# Side-chain substitutions in a minibinder against the ribonuclease P protein

The target was the protein component of ribonuclease P from Fusobacteriales: MNTLKKNGEFQNIYNLGNKYFGNYSLIFFNKNKLEYSRFGFIASKKVGKAFCRNRIKRLFREYIRLNINKINDNYDIIIVAKKKFGENIEDLKYKDIEKDLNRVFKNSKII

The starting design was a 63-residue minibinder: QEMTIEEIRERLEKYLENFGDPNYKEPGRLRLPDGDIVSLSLRSKEELEAFLQVLVELFGIKQ

The site had two main parts. The binder's second strand paired with a target strand through backbone hydrogen bonds to target Tyr14 and Leu16. Its second helix lay across a hydrophobic patch formed by target Leu26, Phe28, Ile42 and Ile78. Around these, target Lys6, Lys19 and Lys46 made salt bridges with acidic binder residues.

All structures and binding outcomes here came from computation, and none was measured. Each round modified the running best, initially the starting design, and was compared with it.

## Round 1: Leu58 to Arg

Binder Leu58, which rested against target Ile42 and Ile78 from the second helix, was changed to Arg. The substitution was predicted to be harmful. No reliable bound arrangement emerged, so there were no new contacts to inspect, but putting a charge against two isoleucines probably cost both packing and hydration.

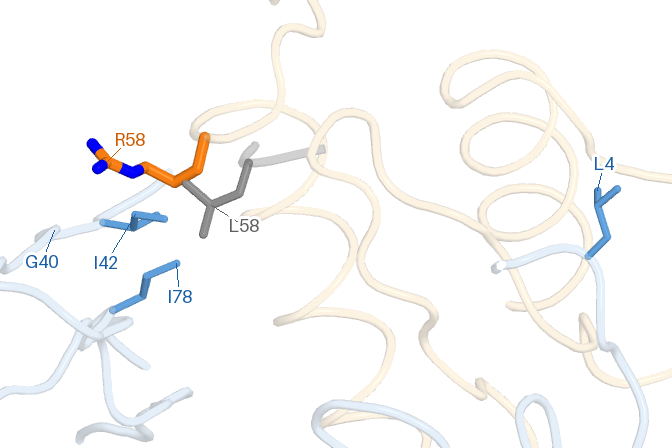
Leu58 to Arg near target Leu4, Ile42 and Ile78, with the old side chain in gray, the new one in orange and target residues in blue. Each close-up shows one of several predicted models, with close polar atoms joined by dashes; a bond that most other predictions lack is treated as absent in the text.

## Round 2: Asp34 to Phe

Asp34, a binder loop residue salt-bridged to target Lys6, became Phe. This was predicted to be harmless but no improvement, so Asp stayed. The ring leaned on target Asn7, while the salt bridge and backbone hydrogen bonds to target Tyr14 disappeared. New packing may have offset those losses.

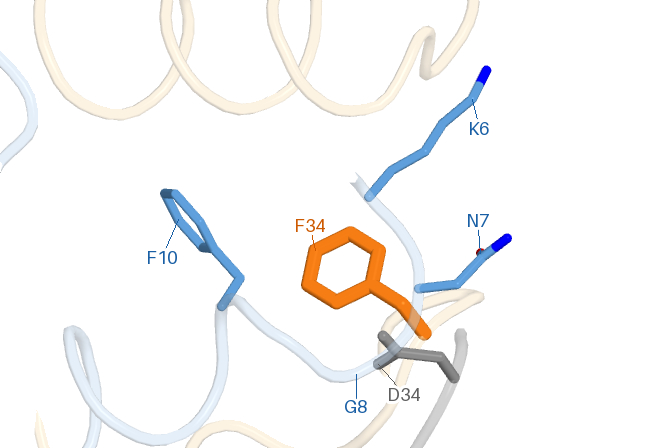
Asp34 to Phe, with target Lys6, Asn7 and Phe10.

## Round 3: Val54 to Ser, Leu58 to Met and Phe59 to Trp

Three residues in the binder's second helix changed together. Val54 had touched target Phe28, Ile42 and Ile78, Leu58 had shared those isoleucines, and Phe59 had met target Lys6. The set was predicted to be harmful, and the binder could not be placed with confidence. A small polar serine seemed a poor match for the hydrophobic patch, though the other two substitutions could have contributed.

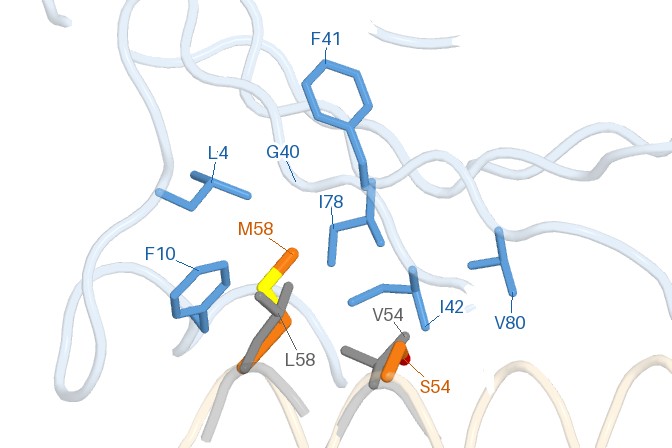
Leu58 to Met and Val54 to Ser, with target Leu4, Phe10, Ile42, Ile78 and Val80.

## Round 4: Gln53 to Asp

Gln53 in the binder's second helix lay against target Ser44. Replacing it with Asp was predicted to be helpful, and this variant became the running best. Asp53 kept that contact, added a hydrogen bond to the same serine and formed a salt bridge with target Lys46. The short acidic side chain probably suited a spot where a hydroxyl and a positive charge were both within reach.

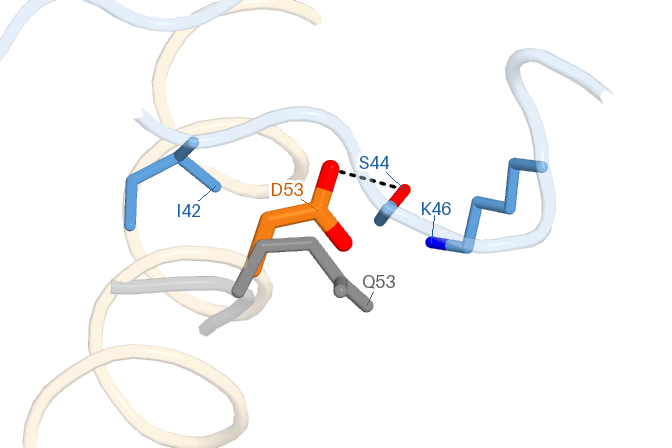
Gln53 to Asp beside target Ile42, Ser44 and Lys46.

## Round 5: Val56 to Ile

Binder Val56, on the second helix but without any lasting target contact, became Ile. The change was predicted to be neutral and was not kept. Ile56 made no lasting contact either, so its extra carbon presumably had nothing to act on.

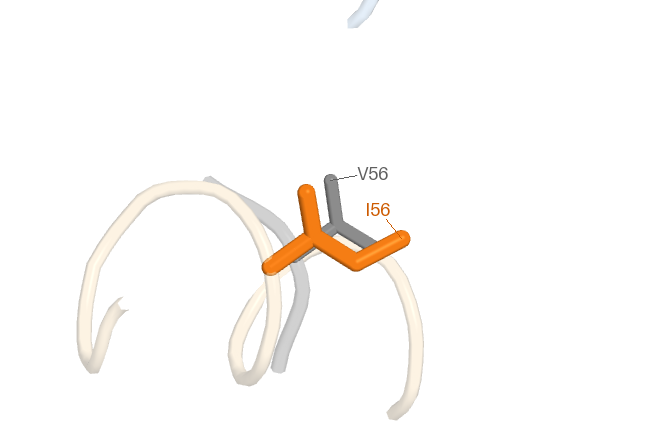
Val56 to Ile, with no target residue near enough to draw.

## Round 6: Leu42 to Gly

Changing binder Leu42 to Gly removed a loop side chain that had touched target Leu16. The removal was predicted to be harmless, with no gain, and Leu was retained. The binder shifted, losing the backbone hydrogen bond from its Ile37 to target Tyr14 while bringing its Leu32 and Pro33 against that tyrosine. These contacts may have roughly balanced out.

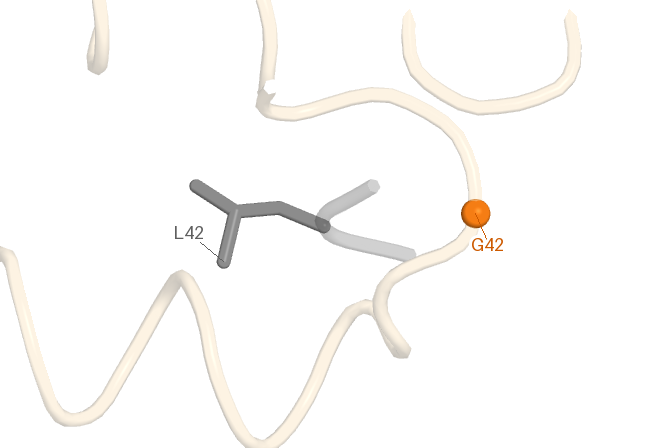
Leu42 to Gly, with the old binder laid onto the new pose and no target residue near enough to draw.

## Round 7: Tyr15 to Ile, Val38 to Ile and Leu58 to Val

In the binder, Tyr15 of the first helix had no persistent target contact, Val38 of the second strand touched target Leu16, and Leu58 now touched target Leu4 and Ile78. Together the substitutions were predicted to be harmful. No dependable complex was obtained. Valine may have been too short at position 58, or the other changes may have disturbed the binder's own packing.

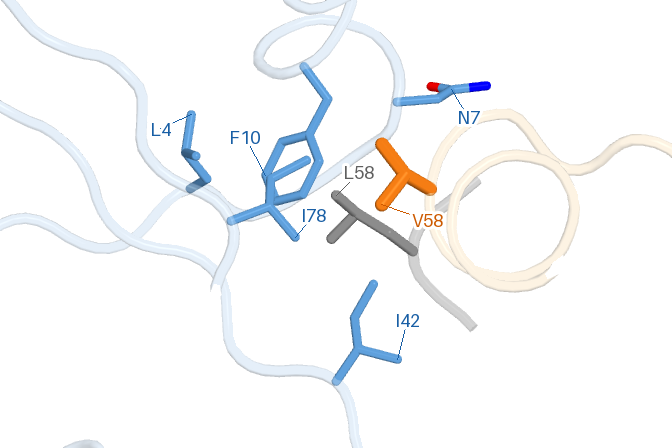
Leu58 to Val, with target Leu4, Asn7, Phe10, Ile42 and Ile78.

## Round 8: Val54 to Phe

Binder Val54, seated against target Phe28 and Ile78, was changed to Phe on its own. This was predicted to be very harmful, and it left the binding mode unresolved. The likely reason was size: the ring was suitably hydrophobic, but probably too large for the space between helix and sheet.

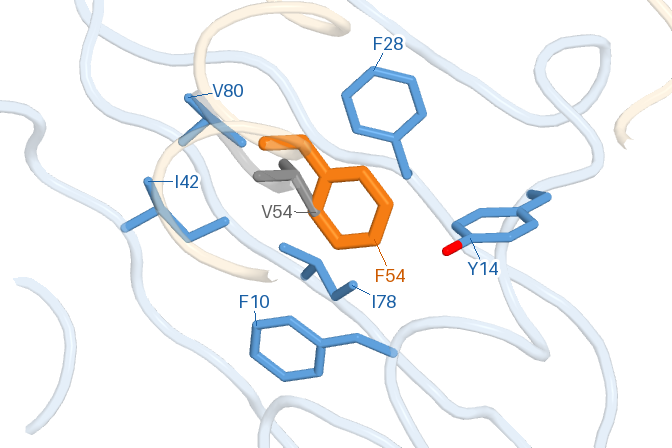
Val54 to Phe among target Phe10, Tyr14, Phe28, Ile42, Ile78 and Val80.

## Round 9: Leu40 to Tyr

Leu40, in the loop after the binder's second strand, had no consistent contact with the target. Tyr in its place was predicted to be very helpful and was carried forward alongside Asp53. The ring only grazed target Leu16 and Gly17, while binder Phe51 moved its contact from target Leu16 to Phe28. Such modest changes did not explain so large a gain. Tyrosine may have steadied the binder's own loop.

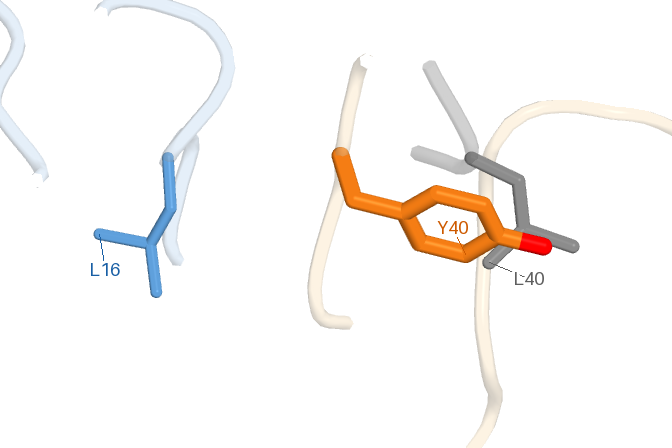
Leu40 to Tyr near target Leu16.

## Round 10: Ser41 to Glu, Ala50 to Ile and Leu58 to Val

Binder loop residue Ser41 had touched target Gly17 and made a backbone hydrogen bond to target Lys19. On the helix, Ala50 had faced target Leu26 and Phe28, and Leu58 target Leu4 and Ile78. The combination was predicted to be strongly harmful.

Glu41 kept the hydrogen bond, Ile50 additionally reached target Val80, and Val58 touched target Ile42 and Ile78. The contacts showed no obvious cause, though crowding at position 50 or poorer filling at 58 was plausible.

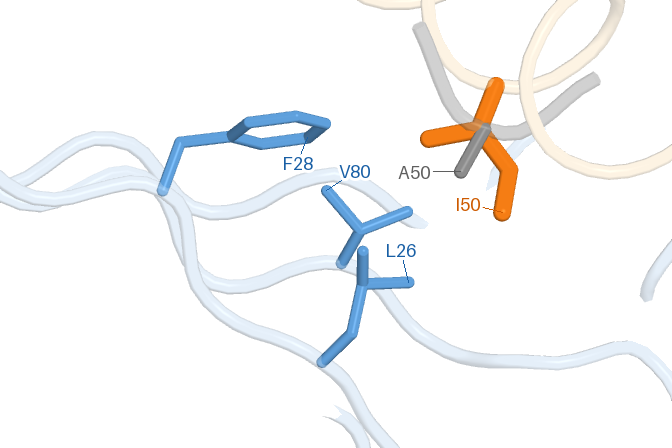
Ala50 to Ile, with target Leu26, Phe28 and Val80.

## Round 11: Val54 to Leu

Binder Val54, still against target Phe28 and Ile78, became Leu. The prediction was that this would be harmful. Leu54 kept both partners and added target Leu16 and Ile42, so touching more residues did not ensure a better fit. Its longer reach and different branching may have seated the helix less comfortably.

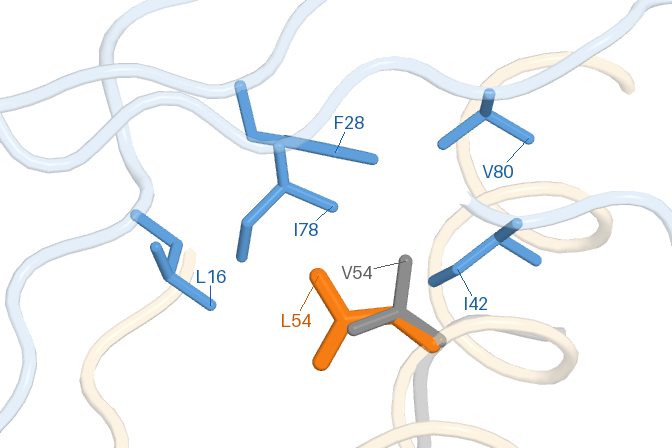
Val54 to Leu among target Leu16, Phe28, Ile42, Ile78 and Val80.

## Round 12: Asp36 to Lys, Val54 to Ile and Glu57 to Asp

Asp36 in the binder's second strand had touched target Asn12 and Tyr14, hydrogen bonding to the asparagine's backbone. On the helix, Val54 had met target Phe28 and Ile78, and Glu57 target Ile42. The three substitutions were predicted to be helpful, and all entered the running best.

Lys36 lay along target Phe10 and Asn12, Ile54 contacted target Phe28, Ile42, Ile78 and Val80, and Asp57 stayed on target Ile42. Isoleucine may have filled the patch better while preserving valine's branch next to the backbone, which leucine lacks. It was never tried alone, however, so the credit belonged to the set.

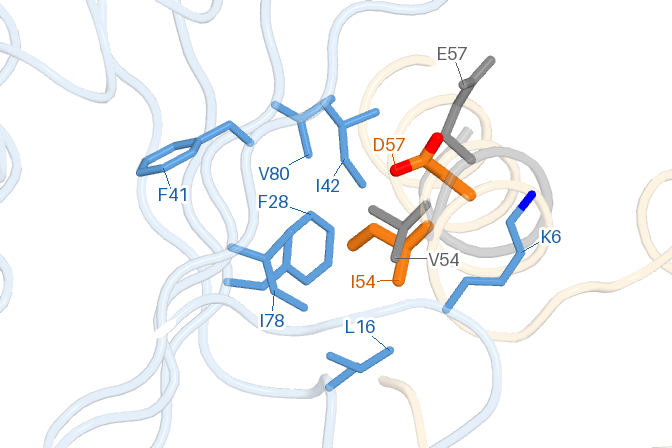
Val54 to Ile and Glu57 to Asp, with target Lys6, Phe28, Ile42, Ile78 and Val80.

## Round 13: Glu49 to Tyr

Glu49 on the binder's second helix, a salt-bridge partner of target Lys46, was replaced with Tyr. Predicted to be harmless but no better, the substitution was left out. Tyr49 only brushed the lysine. The lost bridge may have mattered little because binder Asp53 also paired with that charge.

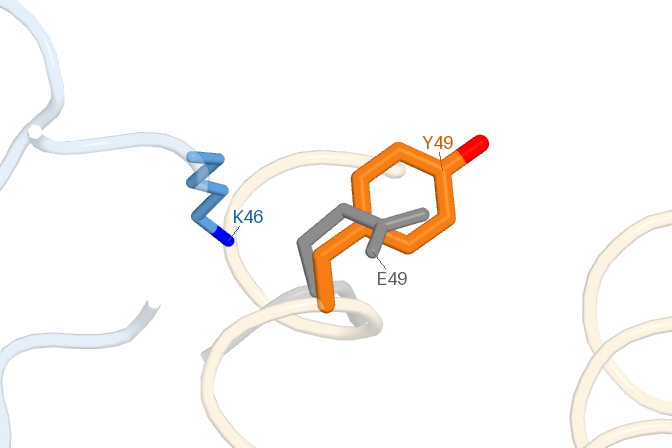
Glu49 to Tyr beside target Lys46.

## Round 14: Glu47 to Lys, Val56 to Tyr and Phe59 to Lys

Along the binder's second helix, Glu47 had bridged to target Lys19 and rested on target Phe21. Val56 now just skimmed target Lys6, and Phe59 sat against target Phe10 and Tyr14. This trio was predicted to be very harmful, and no trustworthy placement was found. Lys47 probably repelled its former partner, and Lys59 gave up aromatic packing, but the effects could not be separated.

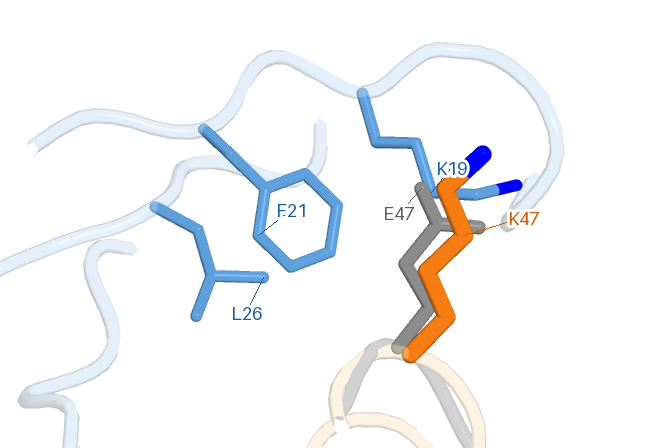
Glu47 to Lys, with target Lys19, Phe21 and Leu26.

## Round 15: Lys36 to His, Val38 to Glu and Asp57 to Thr

On the binder's strand, Lys36 had contacted target Phe10 and Asn12, and Val38 target Leu16. On its helix, Asp57 had contacted target Ile42. Changing all three was predicted to be severely harmful.

His36 hydrogen bonded to target Gln11, Glu38 to the backbone of target Asn12, and Thr57 remained on target Ile42. Meanwhile, backbone pairing with target Asn12 and Tyr14 was lost. A charge at the formerly hydrophobic position 38 may have pulled the strand out of alignment, although it was not tested separately.

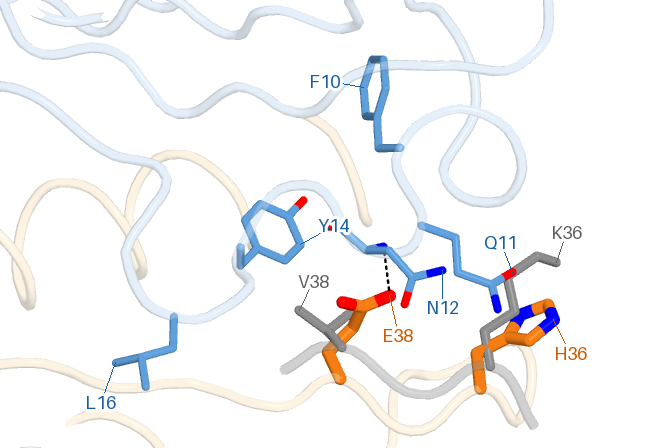
Val38 to Glu and Lys36 to His, with target Phe10, Gln11, Asn12, Tyr14 and Leu16.

## Round 16: Ile54 to Trp

Binder Ile54, nestled among target Phe28, Ile42, Ile78 and Val80, became Trp. The substitution was predicted to be very harmful. As with Phe, no convincing complex resulted, which again suggested too little room for an aromatic ring.

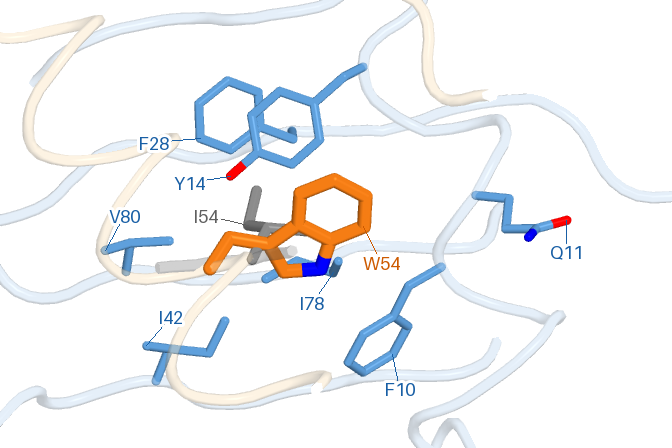
Ile54 to Trp among target Phe10, Tyr14, Phe28, Ile42, Ile78 and Val80.

## Round 17: Ala50 to Asp

Binder Ala50 now pointed its methyl group at target Phe28 and Val80. Asp here was predicted to be highly harmful, and the binder's position became uncertain. A carboxylate would probably have had to shed water against a nonpolar surface, without the polar partners available to binder Asp53 one turn away.

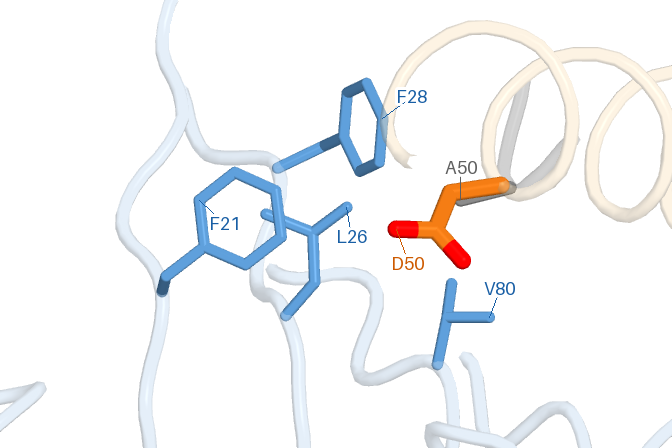
Ala50 to Asp, laid onto the earlier design's pose, with target Phe21, Leu26, Phe28 and Val80.

## The best design

The best design overall came from round 12: QEMTIEEIRERLEKYLENFGDPNYKEPGRLRLPDGKIVSYSLRSKEELEAFLDILVDLFGIKQ

It carried Asp36 to Lys, Leu40 to Tyr, Gln53 to Asp, Val54 to Ile and Glu57 to Asp. Together these were predicted to be very helpful relative to the start, and the interface was modelled with confidence.

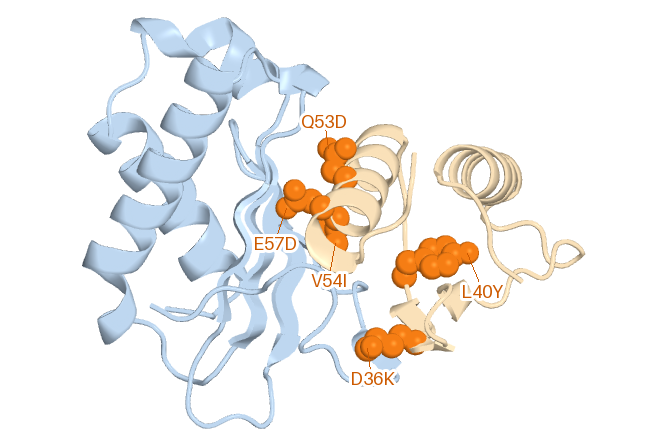
The whole final complex, with the target in pale blue, the binder in pale orange and side chains that differ from the start as orange spheres.

## What this target wants from a binder

The predictions favored closely sized nonpolar side chains over the target's Phe28, Ile42, Ile78 and Val80: Ala at binder position 50, Ile or Val at 54, and Leu at 58. They disfavored Asp at 50, Arg at 58, and Leu or especially aromatics at 54.

They also favored intact backbone pairing from binder Ile37 and Ser39 to target Asn12, Tyr14 and Leu16, with Val at binder position 38 and Tyr at 40, although the tyrosine's role remained unclear.

At the rim, the preferred design placed acids opposite lysines, with binder Asp53 at target Ser44 and Lys46, and binder Glu47 at target Lys19. It also kept binder Phe59 against target Phe10 and Tyr14. Lys at binder position 47 or 59 and Glu at 38 looked worth avoiding, though that evidence came only from combined substitutions. Binder positions 34, 42, 49 and 56 tolerated the single changes tried there.